Antibody Fv variants against a RelE/ParE family toxin

The target was a bacterial type II toxin-antitoxin system RelE/ParE family toxin.

Target sequence: MKKKAIYYEDRRNRRPVEKFINGFELKIKAKVLARIEFLEGRWQELRRPYVDALQEGLYELRVIFSGNQIRVIYAYMFSDYIVLLHGIIKKTREVPQEDMLKAKNRMNDFQMRFREGRIKLPKIE

Starting Fv, numbered sequentially along each chain: VH: EVQLVESGGGLVQPGGSLRLSCAASGYTFTDYLMNWVRQAPGKGLEWVGWINTDNGDTTYAADFKRRFTFSLDTSKSTAYLQMNSLRAEDTAVYYCAKDGGTSRYLGGIFDVWGQGTLVTVSS VL: DIQLTQSPSSLSASVGDRVTITCSASQDVYVDFNWYQQKPGKAPKVLIYFASFLQSGVPSRFSGSGSGTDFTLTISSLQPEDFATYYCQQYYSFRWTFGQGTKVEIK

The predicted pose of the binder on its target:
């Protein structure tokens, strides 16, 4: 069963993960997008080294390319969606606490606005 | 029922030219890269290159860069491999292979292959 | 370009045997790594992608493992229809390369 990956949007309709991904050169962007598509199709089967569980319903998608340790923090939300919350280039073994907090706050914000009827989800085939 | 069908193979003399076709069906042609892979008789697989079917960008393996050219006719969902200055060592079965990659992520997983077309370079 | 070296170049085994084929990359390719099967007179088909994920329709007796530079294809119980040549392939570098192949013959 597939899930659909979507970008978190803030209250000003900015998409920080989309901006993060679009800031990469083409080859790095291609690797990140390919891993997101792989996650959409195989989310139930993915484990280390492809993804890892973090805390409180947060997960990290791992991308390694050209010396970059890229992480996209995501959550399973709204039944059939994967919400892409925060992107980082990891410099340490652990995801920094400030990045974890940012992702958690975004997850809670998006959940709240969805319950208020303010989030329009794209259709899933 | 994704299908790829190669054609245009045959016998050609050294120094000659030949154009191979790869007709695609069952998917949106411009969404995925197209690869060419060849296999000499009794030998292994050799990647020739890929073409981005949306924007026409190409990458060739080093040995082919000067003699082989990829092109497209997107209205016919067809990729072409133009081979020039053919040599005996170019004798091989030539495959096209659909890549799982799009213009955004540049693939590398050849999920559908054609049946191949034989090119024989001999006097 | 990234060179892939398979071992062995060929092997003979009996039906029911466990078969292991290895592939070494000249540099780290993370998990951007596939295995293909090619039967005589046929086009190759992908068996395993992203190092360890089976393509749809591939029997569960096939498995892949490894990351970085060293990768393994295993057939847990060889069947007569597994007579084929097996190729590794990397796609880390956007200049795809194949290993030289391993021919599996059934005794």
């Amino acid at each position: 069963m597939k899930k659909k990956a979507i970008y978190y949007e803030d209250r000003r309709n900015r998409r920080p993960v989309e901006k993060f991904i679009n800031g990469f050169e083409l080859k790095i962007k291609a690797k990140v997008l390919a891993r997101i598509e792989f996650l959409e199709g195989r989310w139930q089967e993915l484990r280390r080294p492809y993804v890892d569980a973090l805390q409180e319903g947060l997960y990290e998608l791992r991308v390694i390319f050209s010396g970059n340790q890229i992480r996209v923090i995501y959550a399973y939300m709204f039944s059939d969606y994967i919400v892409l919350l925060h992107g980082i280039i990891k410099k340490t073994r652990e995801v920094p606490q400030e990045d974890m907090l940012k992702a958690k706050n975004r997850m809670n914000d998006f959940q709240m606005r969805f319950r208020e009827g303010r989030i329009k989800l794209p259709k899933i085939e | 029922e994704v299908q790829l069908v190669e054609s245009g193979g045959g016998l050609v003399q050294p120094g000659g030219s030949l154009r191979l076709s790869c007709a695609a069906s069952g998917y949106t042609f411009t969404d995925y890269l197209m690869n060419w892979v060849r296999q000499a008789p009794g030998k292994g697989l050799e990647w020739v290159g890929w073409i981005n079917t949306d924007n026409g960008d190409t990458t060739y393996a080093a040995d082919f860069k000067r003699r082989f050219t990829f092109s497209l006719d997107t209205s016919k969902s067809t990729a072409y491999l133009q081979m020039n200055s053919l040599r005996a060592e170019d004798t091989a079965v030539y495959y096209c292979a659909k890549d799982g990659g799009t213009s955004r992520y540049l693939g590398g997983i050849f999920d559908v292959w054609g049946q191949g077309t034989l090119v024989t370079v001999s006097s | 370009d990234i060179q892939l070296t398979q071992s062995p170049s060929s092997l003979s085994a009996s039906v029911g045997d466990r078969v292991t084929i290895t592939c070494s990359a000249s540099q780290d390719v993370y998990v951007d790594f596939n295995w293909y099967q090619q039967k005589p007179g046929k086009a190759p088909k992908v068996l395993i992608y992203f190092a360890s994920f089976l393509q749809s329709g591939v029997p569960s007796r096939f498995s892949g493992s490894g990351s970085g530079t060293d990768f393994t294809l295993t057939i847990s119980s060889l069947q007569p229809e597994d007579f084929a040549t097996y190729y590794c392939q990397q796609y880390y570098s956007f200049r795809w390369t194949f290993g030289q192949g391993t021919k599996v013959e059934i005794k």

All structures and binding effects described here came from computation, and none was measured.

The first variant had asparagine in place of VH Tyr105, which lay against target Leu33, Ala34 and Glu37, and glutamate in place of VL Asp32, which formed salt bridges with target Lys31 and Arg35. The pair was about neutral for predicted binding, and the starting design remained the reference on which variants were built. VH Asn105 touched target Ala34 and hydrogen-bonded to Glu37, while VL Glu32 bridged only to target Lys31. The new bond may have offset the losses.

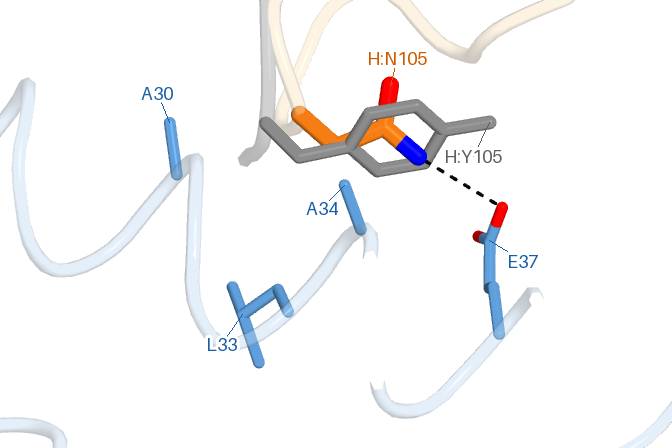
Asparagine in place of VH Tyr105 near target Leu33, Ala34 and Glu37, with the old side chain gray, the new one orange and the target blue. In every panel, a dashed line is a polar contact in that particular model; the text goes by what most predictions agree on, which may be fewer bonds.

Glutamates went in place of VH Arg104, which grazed target Ala30 and Glu37, and VH Leu106, which rested on target Ala30. Put simply, the Fv was predicted to stick far less tightly. No reliable pose emerged, so repulsion from target Glu37 was only a possible explanation.

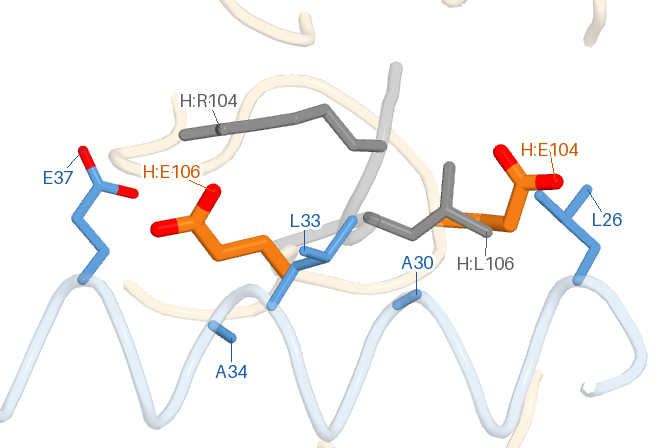
Glutamates in place of VH Arg104 and Leu106, overlaid on the reference pose near target Ala30 and Glu37.

Serine in place of VH Tyr105, the ring against target Leu33, Ala34 and Glu37, came with aspartate in place of VH Leu106, beside target Ala30. Introducing them brought a decline in predicted binding. VH Asp106 gained salt bridges to target Lys31 and Arg35, but VH Ser105 reached only target Ala34. Losing the ring's packing may have outweighed the new charge pairing.

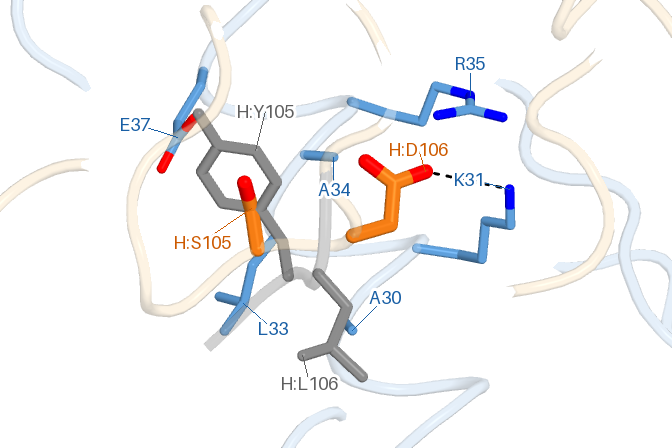
Serine and aspartate in place of VH Tyr105 and Leu106, near target Lys31, Ala34 and Arg35.

Threonine in place of VH Ser103, which had no lasting target contact, accompanied aspartate in place of VL Phe50, which lay against target Arg35 and Phe38. After these substitutions, the Fv was expected to bind far more loosely. The complex could not be modelled reliably, but removing an aromatic partner of target Phe38 was a plausible cause.

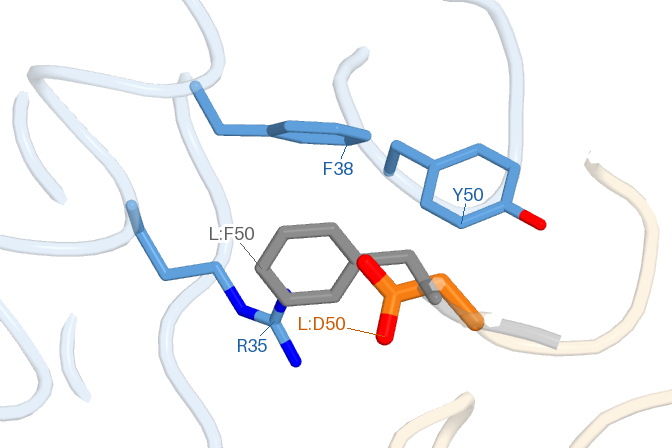
Aspartate in place of VL Phe50, near target Arg35, Phe38 and Tyr50.

Tryptophan was tried in place of VH Arg104, which only brushed target Ala30 and Glu37. This amounted to a downgrade in predicted binding. VH Trp104 reached target Leu26, but VH Tyr105 lost its packing against target Glu37, suggesting that the bulky ring disturbed the loop.

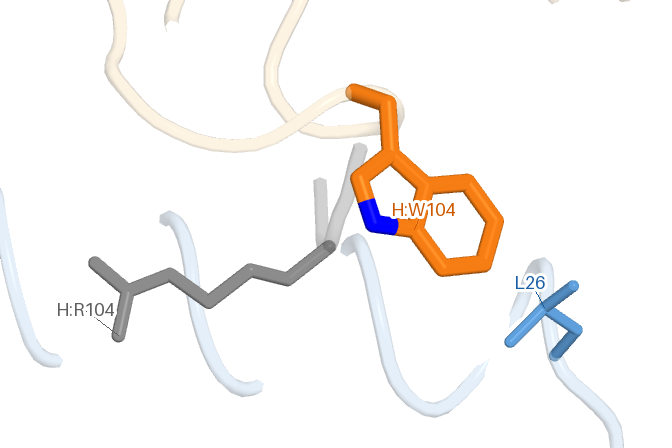
Tryptophan in place of VH Arg104 near target Leu26, with the reference overlaid on the variant's pose.

Glutamate went in place of VL Val31, which touched target Tyr50. In short, the predicted hold on the target was far weaker. There was no dependable structure to inspect, though a charged side chain may have been a poor match for the tyrosine ring.

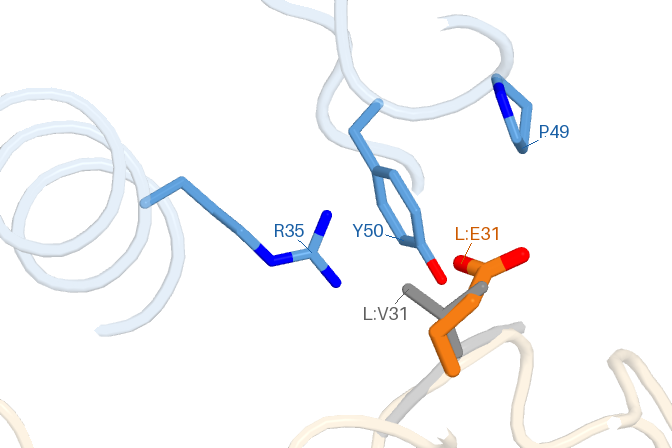
Glutamate in place of VL Val31, near target Arg35, Pro49 and Tyr50.

The next variant had tryptophan in place of VL Phe50, which met target Arg35 and Phe38, and tyrosine in place of VL Phe53, which sat among target Phe38, Arg42, Glu45, Leu46 and Tyr50. Introducing both gave a steep decline in computed binding. VL Trp50 kept the old contacts and added packing against target Tyr50. VL Tyr53 hydrogen-bonded to the backbone of target Glu45 but left Phe38 and Arg42. This patch may have fitted the phenylalanines too closely to accept the larger pair.

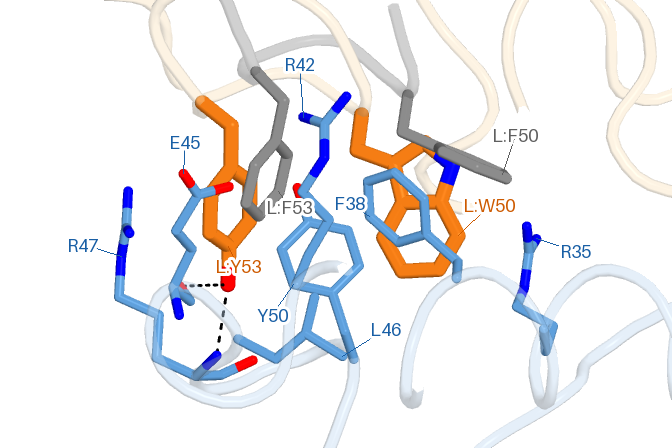
Tryptophan and tyrosine in place of VL Phe50 and Phe53, near target Phe38, Arg42, Glu45 and Tyr50.

Asparagine was tried in place of VL Asp32, the salt-bridge partner of target Lys31 and Arg35. Afterwards, the modelled Fv likely bound much more loosely. No trustworthy pose was found. Because asparagine is close to aspartate in size but neutral, the lost charge was the likely cause.

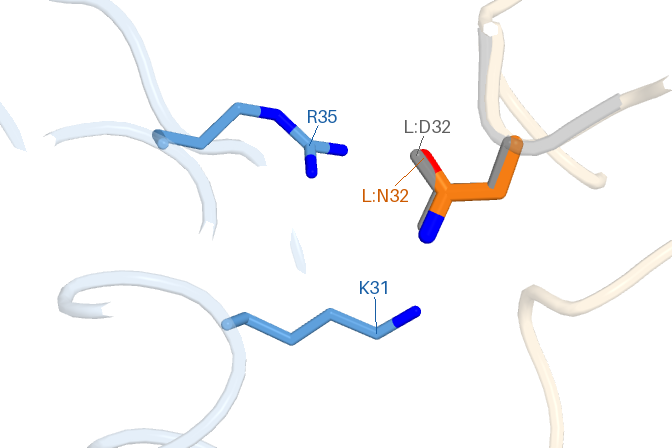
Asparagine in place of VL Asp32, overlaid on the reference pose near target Lys31 and Arg35.

Glutamate in place of VL Asp32, which bridged to target Lys31 and Arg35, was combined with tryptophan in place of VL Phe94, which touched target Lys27, Lys31 and Phe65. The pair was an upgrade to predicted binding, and this variant became the reference. VL Glu32 packed against and bridged to target Lys31, while VL Trp94 kept the old contacts and added target Ala30. The broader ring may have covered more of the helix, although neither substitution was tested alone.

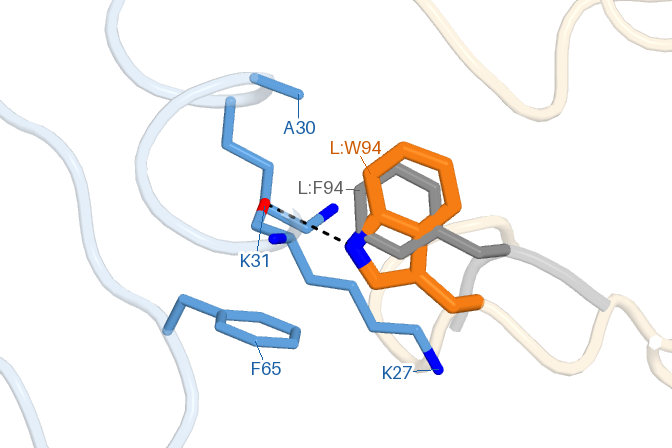
Tryptophan in place of VL Phe94, near target Lys27, Ala30, Lys31 and Phe65.

Valine went in place of VH Tyr105, now against target Ala30, Leu33, Ala34 and Glu37, and isoleucine in place of VL Val31, beside target Tyr50. Put simply, this Fv was predicted to stick far less tightly than the reference. VL Ile31 added contact with target Arg35, but VH Val105 reached only target Leu33 and Ala34, and VH Ser103 lost a hydrogen bond to target Glu37. Reduced coverage of the helix may have contributed.

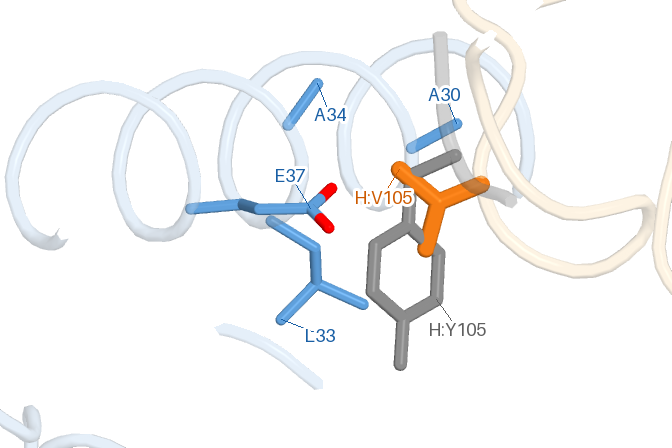
Valine in place of VH Tyr105, near target Ala30, Leu33, Ala34 and Glu37.

Tryptophan was put in place of VL Tyr92, which lay against target Ile64 and Phe65 and hydrogen-bonded to Lys31 and the Ser66 backbone. What followed was a decline in predicted binding. VL Trp92 still met target Lys31 and Phe65, but exchanged the Ser66 bond and Ile64 packing for a bond to the Ile64 backbone, apparently a poor trade.

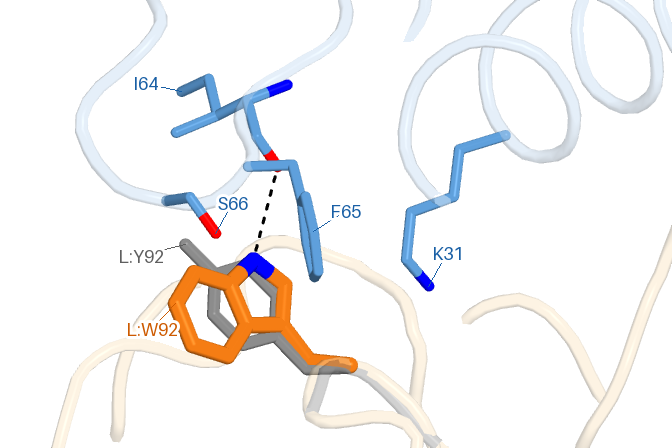
Tryptophan in place of VL Tyr92, near target Lys31, Ile64, Phe65 and Ser66.

Serine in place of VL Glu32, which bridged to target Lys31, came with tryptophan in place of VL Phe53, which touched target Phe38, Arg42, Leu46 and Tyr50. After both, the Fv was expected to bind far more loosely. It could not be placed reliably on the target. Lost charge, crowding by the larger ring, or both could have been responsible.

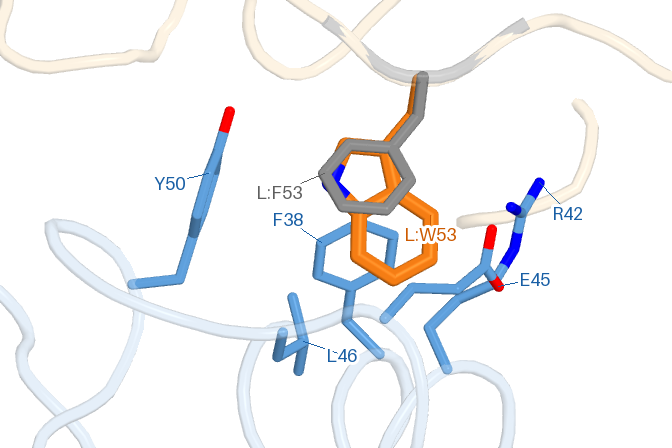
Tryptophan in place of VL Phe53, overlaid on the reference pose near target Phe38, Arg42, Leu46 and Tyr50.

Aspartate was tried in place of VL Tyr92, the neighbor of target Lys31, Ile64, Phe65 and Ser66. This counted as a downgrade to computed binding. VL Asp92 kept contact with target Phe65 and Ser66 but lost Ile64 and Lys31, and VL Phe53 came away from target Arg42. In this setting the aspartate seemed to give up packing without gaining a salt bridge of its own.

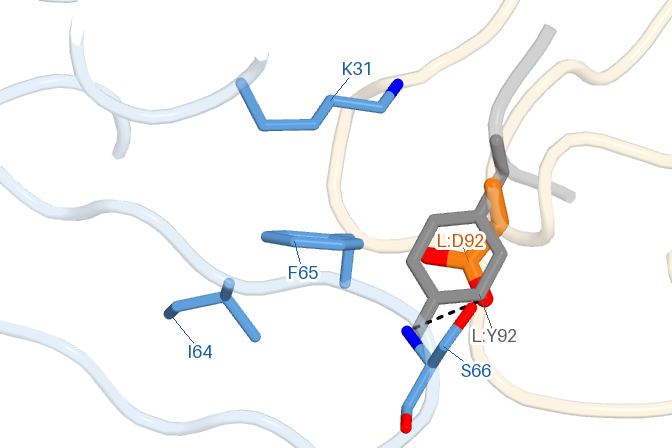
Aspartate in place of VL Tyr92, near target Lys31, Ile64, Phe65 and Ser66.

Aspartate went in place of VL Tyr30, which touched target Pro49, Arg62 and Ile64 and hydrogen-bonded to the Pro49 backbone. In short, the Fv was predicted to stick more tightly, and it became the reference. VL Asp30 formed a salt bridge with target Arg35 and both touched Ile64 and bonded to its backbone. Another acid beside the basic patch probably helped, even though VL Trp94 lost contact with target Phe65.

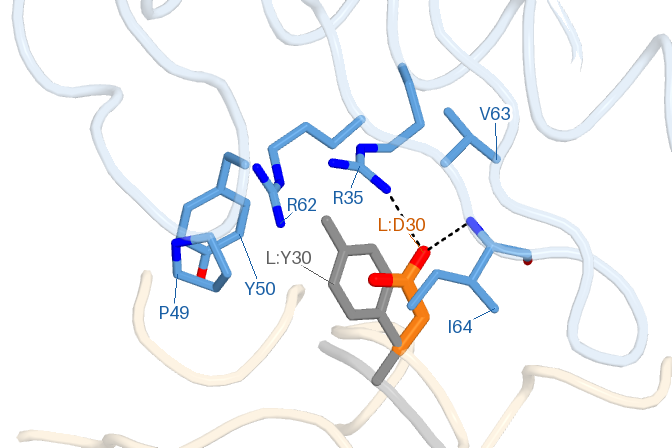
Aspartate in place of VL Tyr30, near target Arg35, Pro49, Arg62 and Ile64.

Lysine in place of VH Thr102, which made no consistent target contact, was paired with aspartate in place of VL Tyr92, which met target Lys31, Phe65 and Ser66. Introducing them improved predicted binding, and this variant became the reference. VL Asp92 now bridged to target Lys31. VH Lys102 only grazed target Glu37, but VH Arg104 gained packing and a backbone hydrogen bond there. Since the same aspartate had fared worse earlier, the gain may have come from the lysine, or the aspartate may have needed its new surroundings.

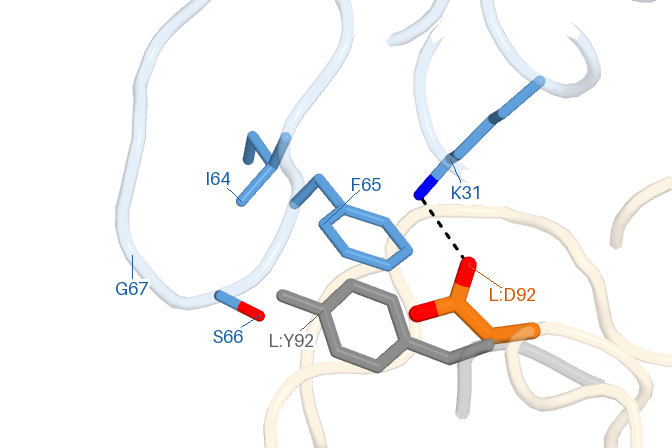
Aspartate in place of VL Tyr92, near target Lys31, Phe65, Ser66 and Gly67.

Tyrosine returned in place of VL Asp30, which bridged to target Lys31 and Arg35 and contacted Ile64, and phenylalanine in place of VL Trp94, now against target Leu26 and Lys27. After these reversions, the modelled Fv likely bound far more loosely. Both rings resumed much of their original contact, but position 30 lost its salt bridges, and VH Arg104 and Tyr105 lost contacts with target Glu37. The cost therefore seemed to involve both chains.

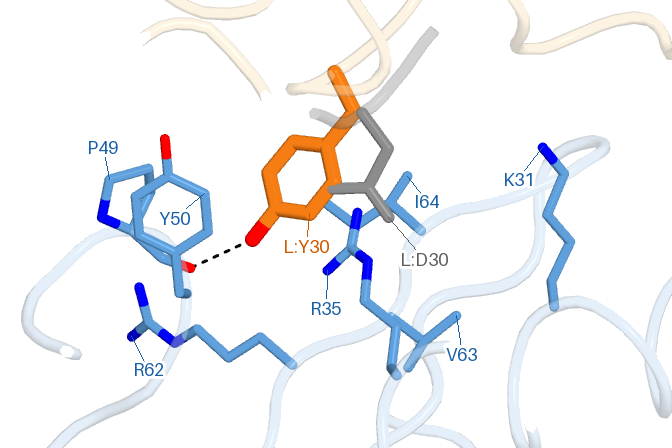
Tyrosine in place of VL Asp30, near target Lys31, Arg35, Pro49 and Ile64.

Tryptophan was put in place of VL Glu32, which by now bridged to both target Lys31 and Arg35. This was a large downgrade to predicted binding. VL Trp32 lay against both residues without pairing with their charges, and VH Ser103 and Arg104 lost hydrogen bonds to target Glu37. Packing apparently could not replace the acid.

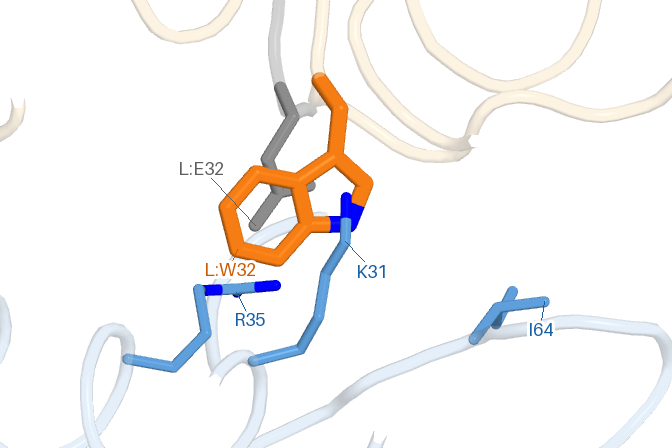
Tryptophan in place of VL Glu32, near target Lys31, Arg35 and Ile64.

The best design overall carried VH Lys102 and VL Asp30, Glu32, Asp92 and Trp94. It was predicted to bind far better than the starting Fv, with a confidently modelled interface.

Final Fv: VH: EVQLVESGGGLVQPGGSLRLSCAASGYTFTDYLMNWVRQAPGKGLEWVGWINTDNGDTTYAADFKRRFTFSLDTSKSTAYLQMNSLRAEDTAVYYCAKDGGKSRYLGGIFDVWGQGTLVTVSS VL: DIQLTQSPSSLSASVGDRVTITCSASQDVDVEFNWYQQKPGKAPKVLIYFASFLQSGVPSRFSGSGSGTDFTLTISSLQPEDFATYYCQQYDSWRWTFGQGTKVEIK

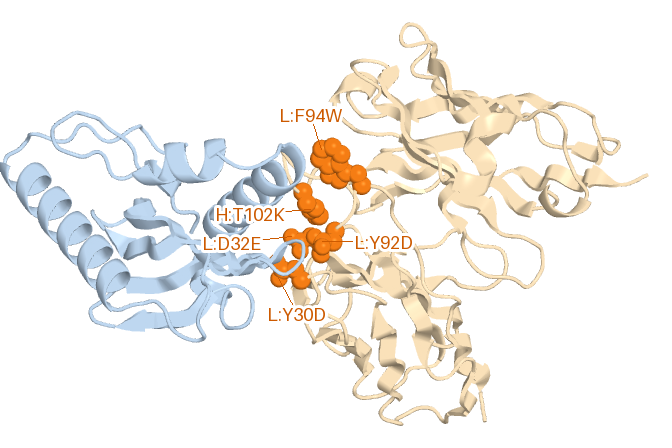
The final complex, with the target pale blue, the Fv pale orange and the side chains that differ from the start as orange spheres.

The predictions favored a cluster of acids facing target Lys31 and Arg35. That meant aspartate or glutamate at VL 32, aspartate at VL 30, and aspartate at VL 92, which was retained only alongside VL Asp30 and VH Lys102. Around this cluster they favored aromatic and nonpolar packing: VL Phe50 and Phe53 around target Phe38, VL Val31 against target Tyr50, VL Trp94 by target Leu26 and Lys27, and VH Tyr105 and Leu106 along the helix around target Ala34. VH Ser103 and Arg104 supplied polar and basic partners for target Glu37.

The predictions argued against an uncharged residue at VL 32, glutamate at VL 31, and tryptophan at VL 92 or VH 104. On the less direct evidence of paired substitutions, they also disfavored acids at VH 104, VH 106 or VL 50, serine or valine at VH 105, and larger aromatics at VL 50 and 53.